Mutating a nanobody against an ESX-1 secretion-associated protein

The starting design is a 114-residue nanobody that lies against helices of an ESX-1 secretion-associated protein from Saccharomonospora. All structures and outcomes here are predictions, with no binding measurements behind them.

Target sequence: MTGFFTSNDDLGDIASSVDDIESDVRSVRETWNSGTGDGAAAFATVECGAAFSDVRSGVAALLHDRAVKYAGVAESIREGRSAYERVEDAVSEAIDRVVPDQITDLFGGN

Starting nanobody sequence: QVQLVESGGGLVQVGGSLRLSCVVSGSYSSLAYMGWYRQAPGKRREMVADIASFGSTKYAGSVKGRFTISRDNAKKTSYLQMNNVKPEDTGVYYCRLDGWEDYWGQGTQVTVSS

Co-folded model of the target and the binder:
Amino acid sequence: MTGFFTSNDDLGDIASSVDDIESDVRSVRETWNSGTGDGAAAFATVECGAAFSDVRSGVAALLHDRAVKYAGVAESIREGRSAYERVEDAVSEAIDRVVPDQITDLFGGN
Amino acid sequence: QVQLVESGGGLVQVGGSLRLSCVVSGSYSSLAYMGWYRQAPGKRREMVADIASFGSTKYAGSVKGRFTISRDNAKKTSYLQMNNVKPEDTGVYYCRLDGWEDYWGQGTQVTVSS
């Protein structure tokens, strides 16, 4: 059986790229909030102002939730990298032994 | 209404340790990020440490290995453990809550003396 198709360095690079996306989304929310600050006051009616405030808050919540989702993806990738590192350590210690397929158990065990 | 209250600042000798705390009150996203920033006189506010709700952390290069951020979600508190402090760590430290909105504390002074 061949090992993994993705090296430990590749997983780290992918996780870092996802970290960058997370940071960008956090910045977009900050810009959205500051750019739409008191926008409700620009509307002629209270109902239109309130509708704008609902959209503003909804977009901010969606952007925040998306950033957190990317943070979760990056962390899930790092957990896989940690399991891979444990298997490499076990092989080094075992010298000339067949290594059990413990990687499946360590990748979140379902 | 969200409020952040920092504590634990003060005078510390070079090479010493100090622990900052930030207690958050009010209604905010349970997935909010908590962070610590600092500002030295005449300089811009800079990120020191940041921690996601599930514990993932990021640090400024100048503090990595010396400072540790942590959070206790049940107590709505973040902590910044400052070890092996240096004169350049002197400044006002602000906690940040990054959720649906950005919230900042009032700041707590940390002064590193020889």

Residues are numbered sequentially along each chain, not by an antibody scheme. The binder's Leu31 and Tyr33 in CDR1 and Phe54 in CDR2 rest on the target's surface from His64 to Glu75. Binder Asp50 and Lys58 pair with target Arg26 and Glu22, while the acidic CDR3 meets target Arg26, Arg29 and Arg56. Each variant is compared with the baseline, the best design so far.

1. Ser56Arg with Glu101Tyr is predicted to be harmful. Binder Ser56 only grazes the target, whereas Glu101 has a salt bridge to target Arg56 and a hydrogen bond to Asn33. Tyrosine cannot supply that charge, but the variant has no reliable pose to show which mutation matters.

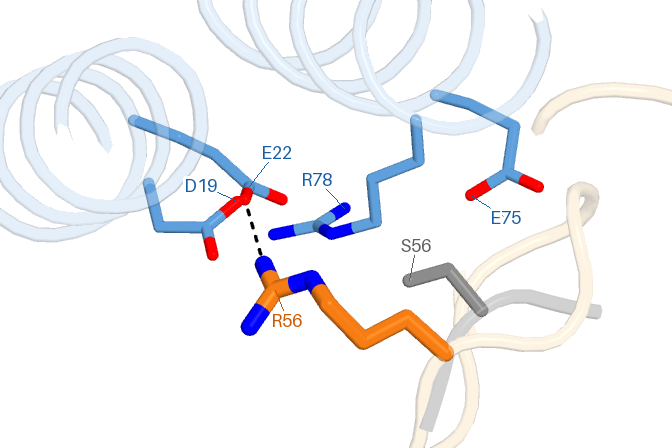
Ser56Arg near target Asp19, Glu22, Glu75 and Arg78, with the old side chain gray, the new one orange and target residues blue. Here and below, any dashes link polar atoms that lie close in one sampled model; only those that persist from model to model count as bonds in the text.

2. Asp50Val with Asp98Tyr gives a large predicted loss. Both binder aspartates form salt bridges to target Arg26, and Asp98 also reaches Arg29. Removing two negative charges from this basic patch plausibly explains why no dependable pose emerges.

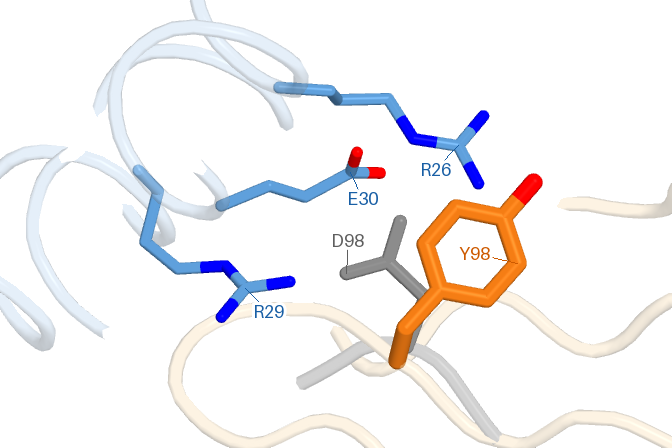
Asp98Tyr laid onto the baseline pose, beside target Arg26, Arg29 and Glu30.

3. Ser29Thr with Asp98Glu is predicted to be helpful and becomes the baseline. Glutamate keeps both salt bridges and, being one carbon longer, also packs against target Arg29. That may outweigh the lost hydrogen bonds from binder position 29 to target His64 and from binder Glu101 to target Asn33.

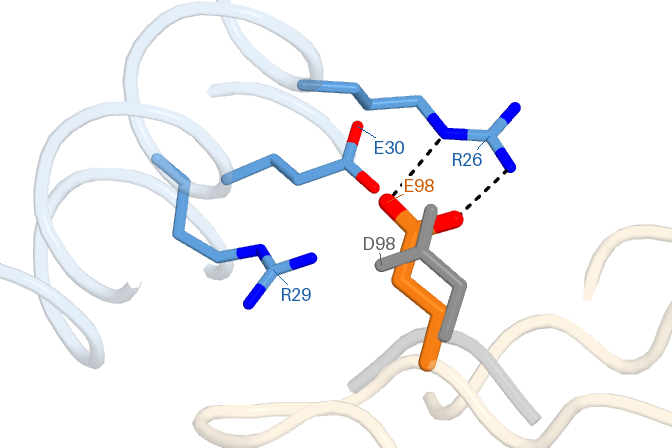
Asp98Glu beside target Arg26, Arg29 and Glu30.

4. Asp50Met with Lys58Leu scores far below the baseline. The original residues form salt bridges to target Arg26 and Glu22, respectively. Their hydrophobic replacements can pair with neither charge, and the binder's placement becomes uncertain.

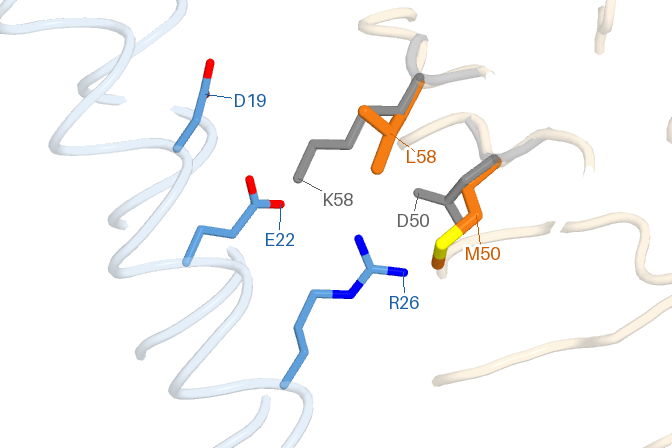
Lys58Leu and Asp50Met laid onto the baseline pose, near target Asp19, Glu22 and Arg26.

5. Leu31Ser with Ser56Arg brings a predicted gain, and both are carried forward. Binder Ser31 still packs on target Val68 and hydrogen-bonds to His64 through its side chain. The new arginine forms salt bridges to target Asp19 and Glu22, which may offset its nearness to Arg26 and the loss of binder Glu101's salt bridge. The same arginine appears in variant 1, so its partner mutation or background probably explains that loss.

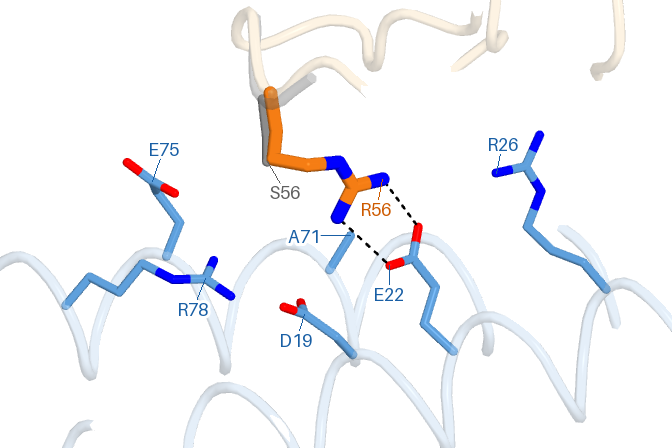
Ser56Arg among target Asp19, Glu22, Arg26 and Glu75.

6. Lys58Asp with Trp100Ile is predicted to be harmless but no improvement, so the baseline stands. Binder position 58 loses its bonds to target Glu22 and Ser23, but also sheds a like-charge approach to Arg26. Isoleucine packs on target Ala60 and Ala61 instead of Ala61 and His64, and binder Glu101 regains its salt bridge. These changes may cancel.

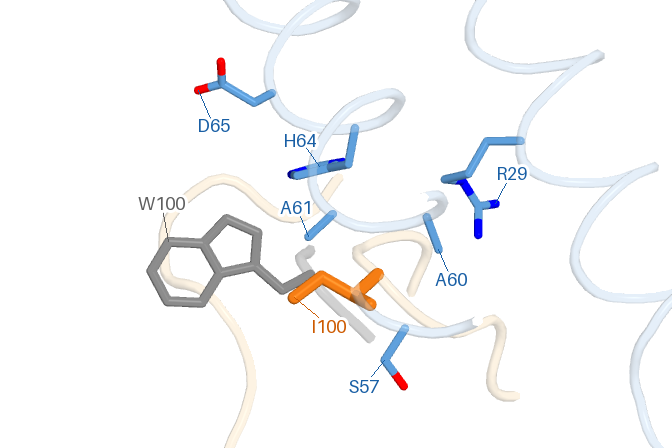
Trp100Ile near target Arg29, Ala60, Ala61 and His64.

7. Thr29Ser with Asp50Gln scores below the baseline. Either residue at binder position 29 only brushes target His64. The likelier cause is position 50, where neutral glutamine reduces the salt bridge with target Arg26 to a hydrogen bond.

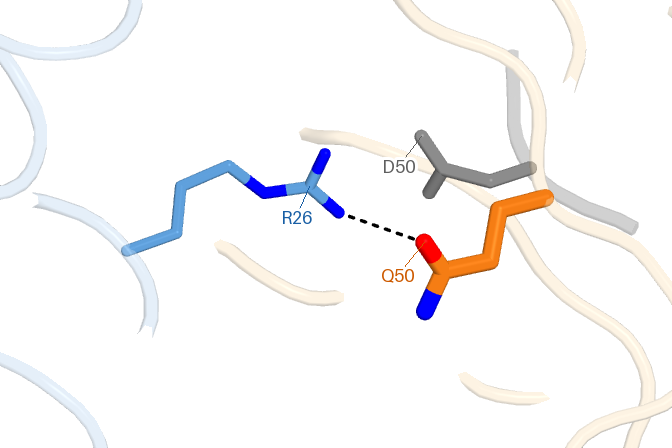
Asp50Gln beside target Arg26.

8. Tyr33Gln with Arg56Tyr is predicted to be very harmful. Binder Tyr33 packs against target Glu22, Arg26, His64 and Val68, and binder Arg56 pairs with Asp19 and Glu22. The variant gives up both a central ring and a positive charge, and no convincing pose is found.

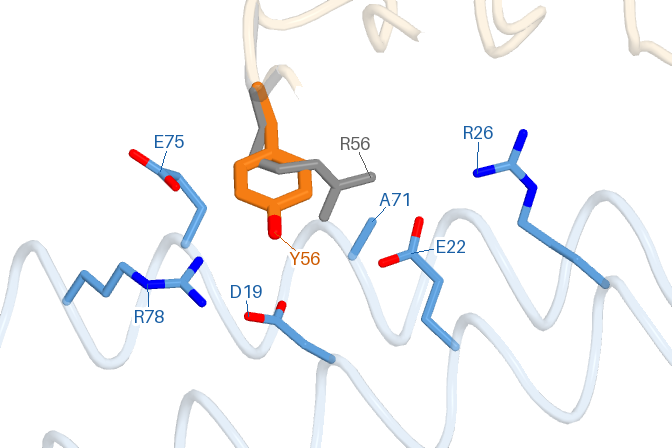
Arg56Tyr laid onto the baseline pose, near target Asp19, Glu22, Arg26 and Glu75.

9. Phe54Tyr with Glu98Asp produces a large predicted loss. Tyrosine adds a hydrogen bond to target Glu22 but no longer packs on Gly72. Aspartate pairs with both target Arg26 and Arg29, while binder Asp102 loses its bridge to Arg29 and binder Arg96 comes close to Arg26. These modest shifts do not readily explain so large a drop.

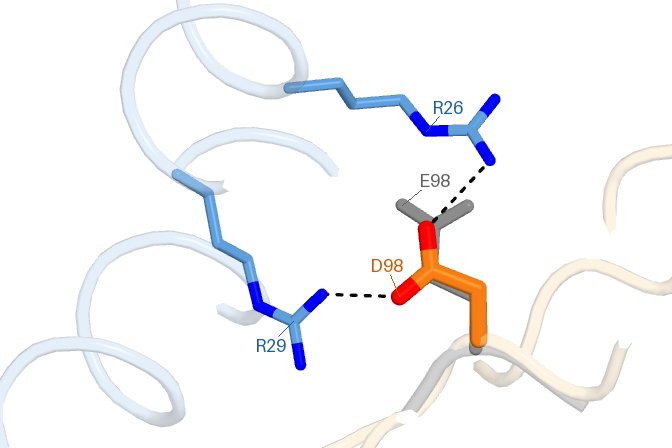
Glu98Asp beside target Arg26 and Arg29.

10. Tyr33Leu with Gly99Ile is predicted to be harmful. Of the tyrosine's many contacts, leucine retains only packing on target Arg26, although Ile99 now packs on His64. Salt bridges from binder Asp50 to target Arg26 and binder Arg56 to target Asp19 also disappear, suggesting a disturbance that spreads into CDR2.

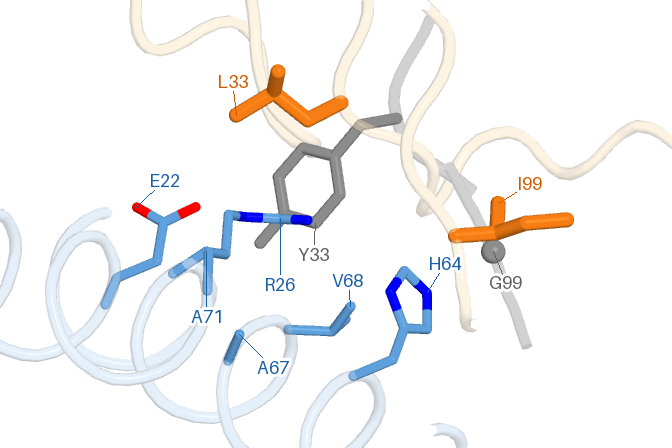
Tyr33Leu and Gly99Ile near target Glu22, Arg26, His64 and Val68.

11. Ser31Asn with Asp50Tyr falls far below the baseline in the prediction. Asparagine preserves serine's contacts with target His64 and Val68. Tyrosine packs on and hydrogen-bonds to target Arg26 but cannot balance its charge, making position 50 the stronger suspect. Binder Trp100 also loses contacts with target Arg29 and His64.

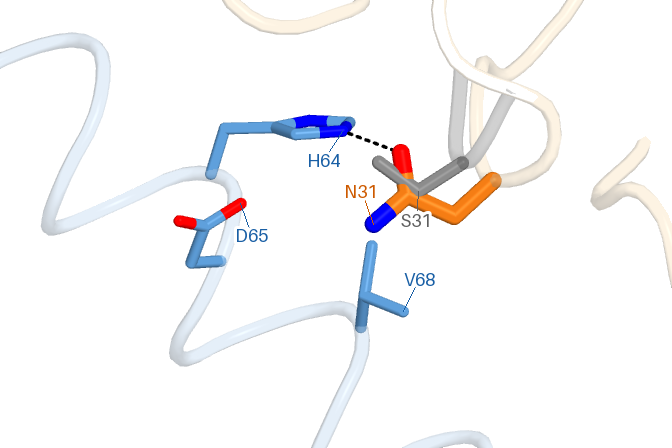
Ser31Asn beside target His64, Asp65 and Val68.

12. Tyr33Ser with Gly99Trp gives a large predicted loss. Serine is too small to cover the ring's footprint, and tryptophan may crowd the place where binder Gly99 hydrogen-bonds through its backbone to target Arg29 and His64. Without a reliable pose, both explanations remain tentative.

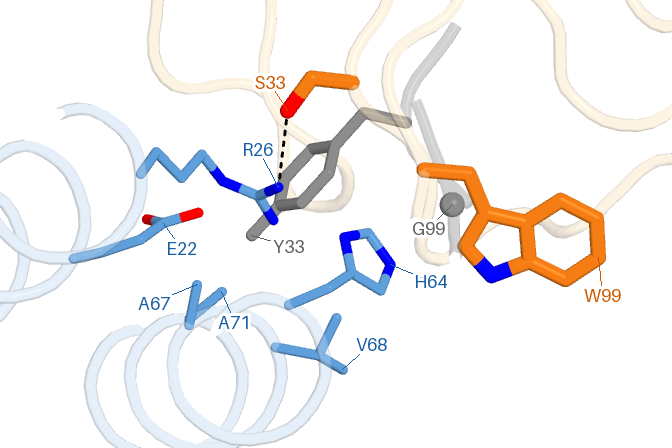
Tyr33Ser and Gly99Trp laid onto the baseline pose, near target Glu22, Arg26, His64 and Val68.

13. Tyr33Phe with Trp100Leu scores above the baseline and replaces it. Phenylalanine gives up tyrosine's hydrogen bonds but packs on target Arg26, His64, Ala67 and Val68, suggesting that the ring matters more than the hydroxyl. Leucine keeps target Ala61, loses His64 and Asp65, and adds a backbone hydrogen bond to Asn33. Binder Glu101 again pairs with target Arg56. Neither mutation can take sole credit.

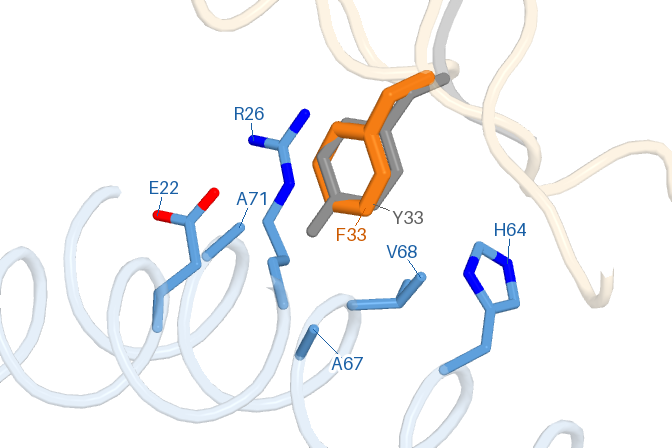
Tyr33Phe among target Glu22, Arg26, His64, Ala67 and Val68.

14. Arg56Glu with Lys58Tyr is predicted to be very harmful. Both original binder residues form salt bridges to target Glu22. The variant removes both and puts an acid near target Glu22 and Glu75, so repulsion may contribute to the lack of a trustworthy pose.

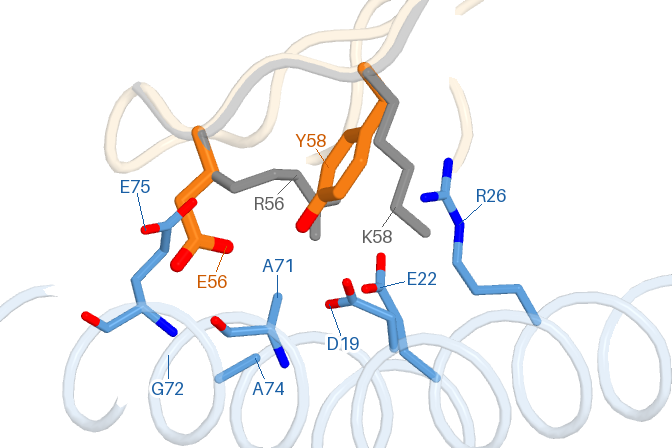
Lys58Tyr and Arg56Glu laid onto the baseline pose, near target Asp19, Glu22, Arg26 and Glu75.

15. Arg56Ser with Lys58Arg results in a predicted loss. Binder Arg58 keeps the lysine's contacts and adds others to target Asp19. Ser56 hydrogen-bonds to target Glu75 and Arg78 but forfeits the salt bridge to Glu22, which the new contacts apparently do not make up for.

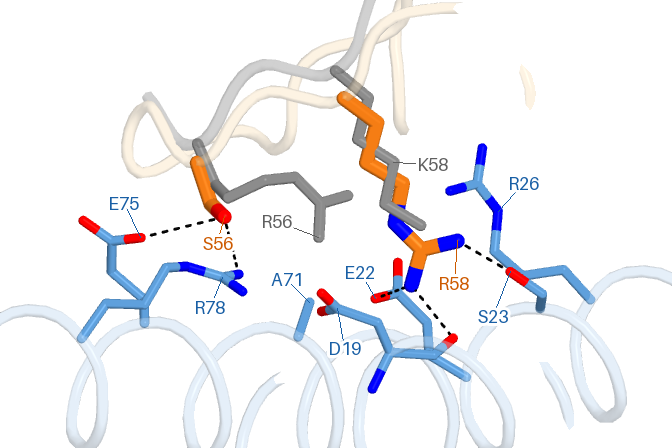
Arg56Ser and Lys58Arg near target Asp19, Glu22, Ser23, Glu75 and Arg78.

16. Ala32Ser with Glu98Leu scores far below the baseline. Binder Ala32 has only a glancing contact with target His64, while Glu98 bridges Arg26 and Arg29. The pose becomes uncertain, most plausibly because leucine cannot pair with those arginines.

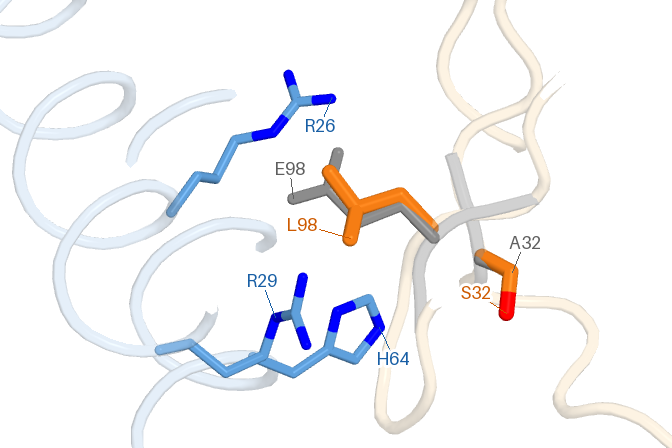
Glu98Leu and Ala32Ser laid onto the baseline pose, near target Arg26, Arg29 and His64.

17. Ser31Ala with Glu101Gly leads to a large predicted loss. Binder position 31 loses its hold on target His64 and Val68. Glycine forfeits the salt bridge to target Arg56 and may loosen CDR3, where Leu100 loses its hydrogen bond to target Asn33. That bridge is also absent from the improved variant 5, so its loss alone is an unlikely explanation.

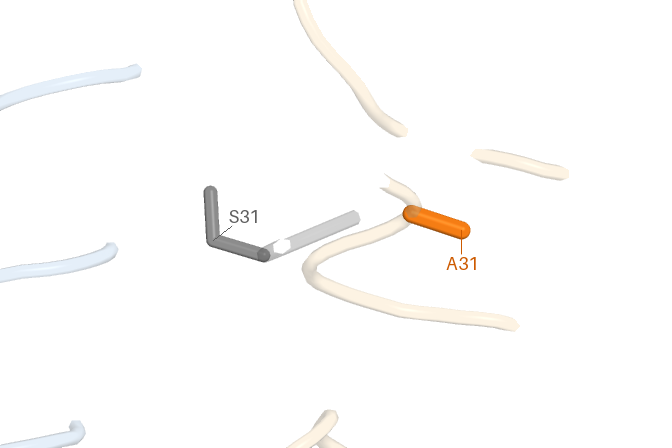
Ser31Ala, with the old binder laid onto the new pose and no target residue close enough to draw.

18. Asp50Ser with Phe54Leu is predicted to be harmful. Serine offers target Arg26 a hydrogen bond in place of a salt bridge. Leucine only skims target Gly72 and Glu75, where the ring packs against both and against Ala71. Binder Arg56 also loses its bridge to target Glu22, so several changes may contribute.

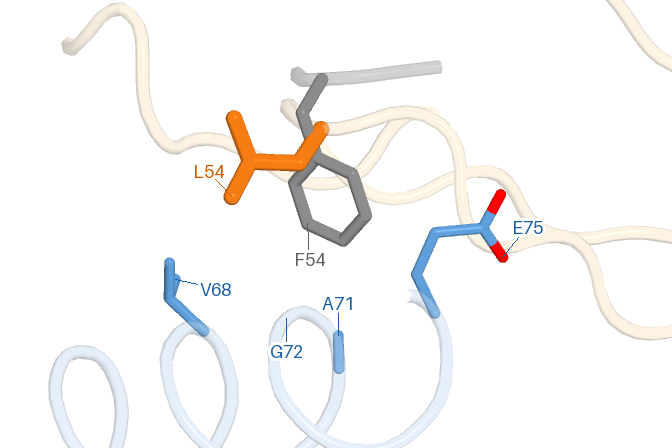
Phe54Leu near target Val68, Ala71, Gly72 and Glu75.

The best design overall is variant 13, which carries Ser29Thr, Leu31Ser, Tyr33Phe, Ser56Arg, Asp98Glu and Trp100Leu. It scores far above the start, and its interface is predicted with confidence.

Final nanobody sequence: QVQLVESGGGLVQVGGSLRLSCVVSGSYTSSAFMGWYRQAPGKRREMVADIASFGRTKYAGSVKGRFTISRDNAKKTSYLQMNNVKPEDTGVYYCRLEGLEDYWGQGTQVTVSS

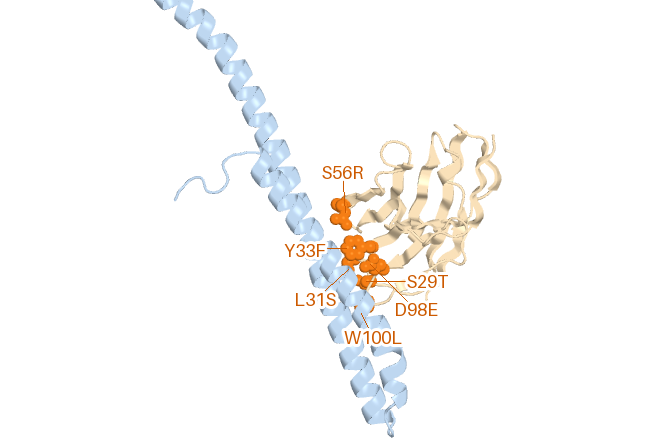
The whole final complex, with the target pale blue, the binder pale orange and side chains that differ from the start shown as orange spheres.

Because the mutations come in pairs, the lessons for single positions are inferences. The predictions favor matching the target's charges, above all with acids at binder positions 50 and 98 facing target Arg26 and Arg29. Aspartate suits position 50 and glutamate appears preferable at 98, and every variant that neutralizes either scores lower. Arginine at binder position 56 suits the acidic patch around target Glu22, while Lys58 seems more dispensable. The best design also keeps Glu101 opposite target Arg56.

For packing, the predictions favor phenylalanine at binder position 33, against target Arg26, His64, Ala67 and Val68, and at 54, over Ala71, Gly72 and Glu75. A small hydrogen-bonding serine at 31 suits target His64, and leucine is enough at 100, beside target Ala61. They argue against nonaromatic residues at 33, bulk in place of Gly99, removing both positive charges at 56 and 58, and trading the salt bridges to target Arg26 for neutral contacts.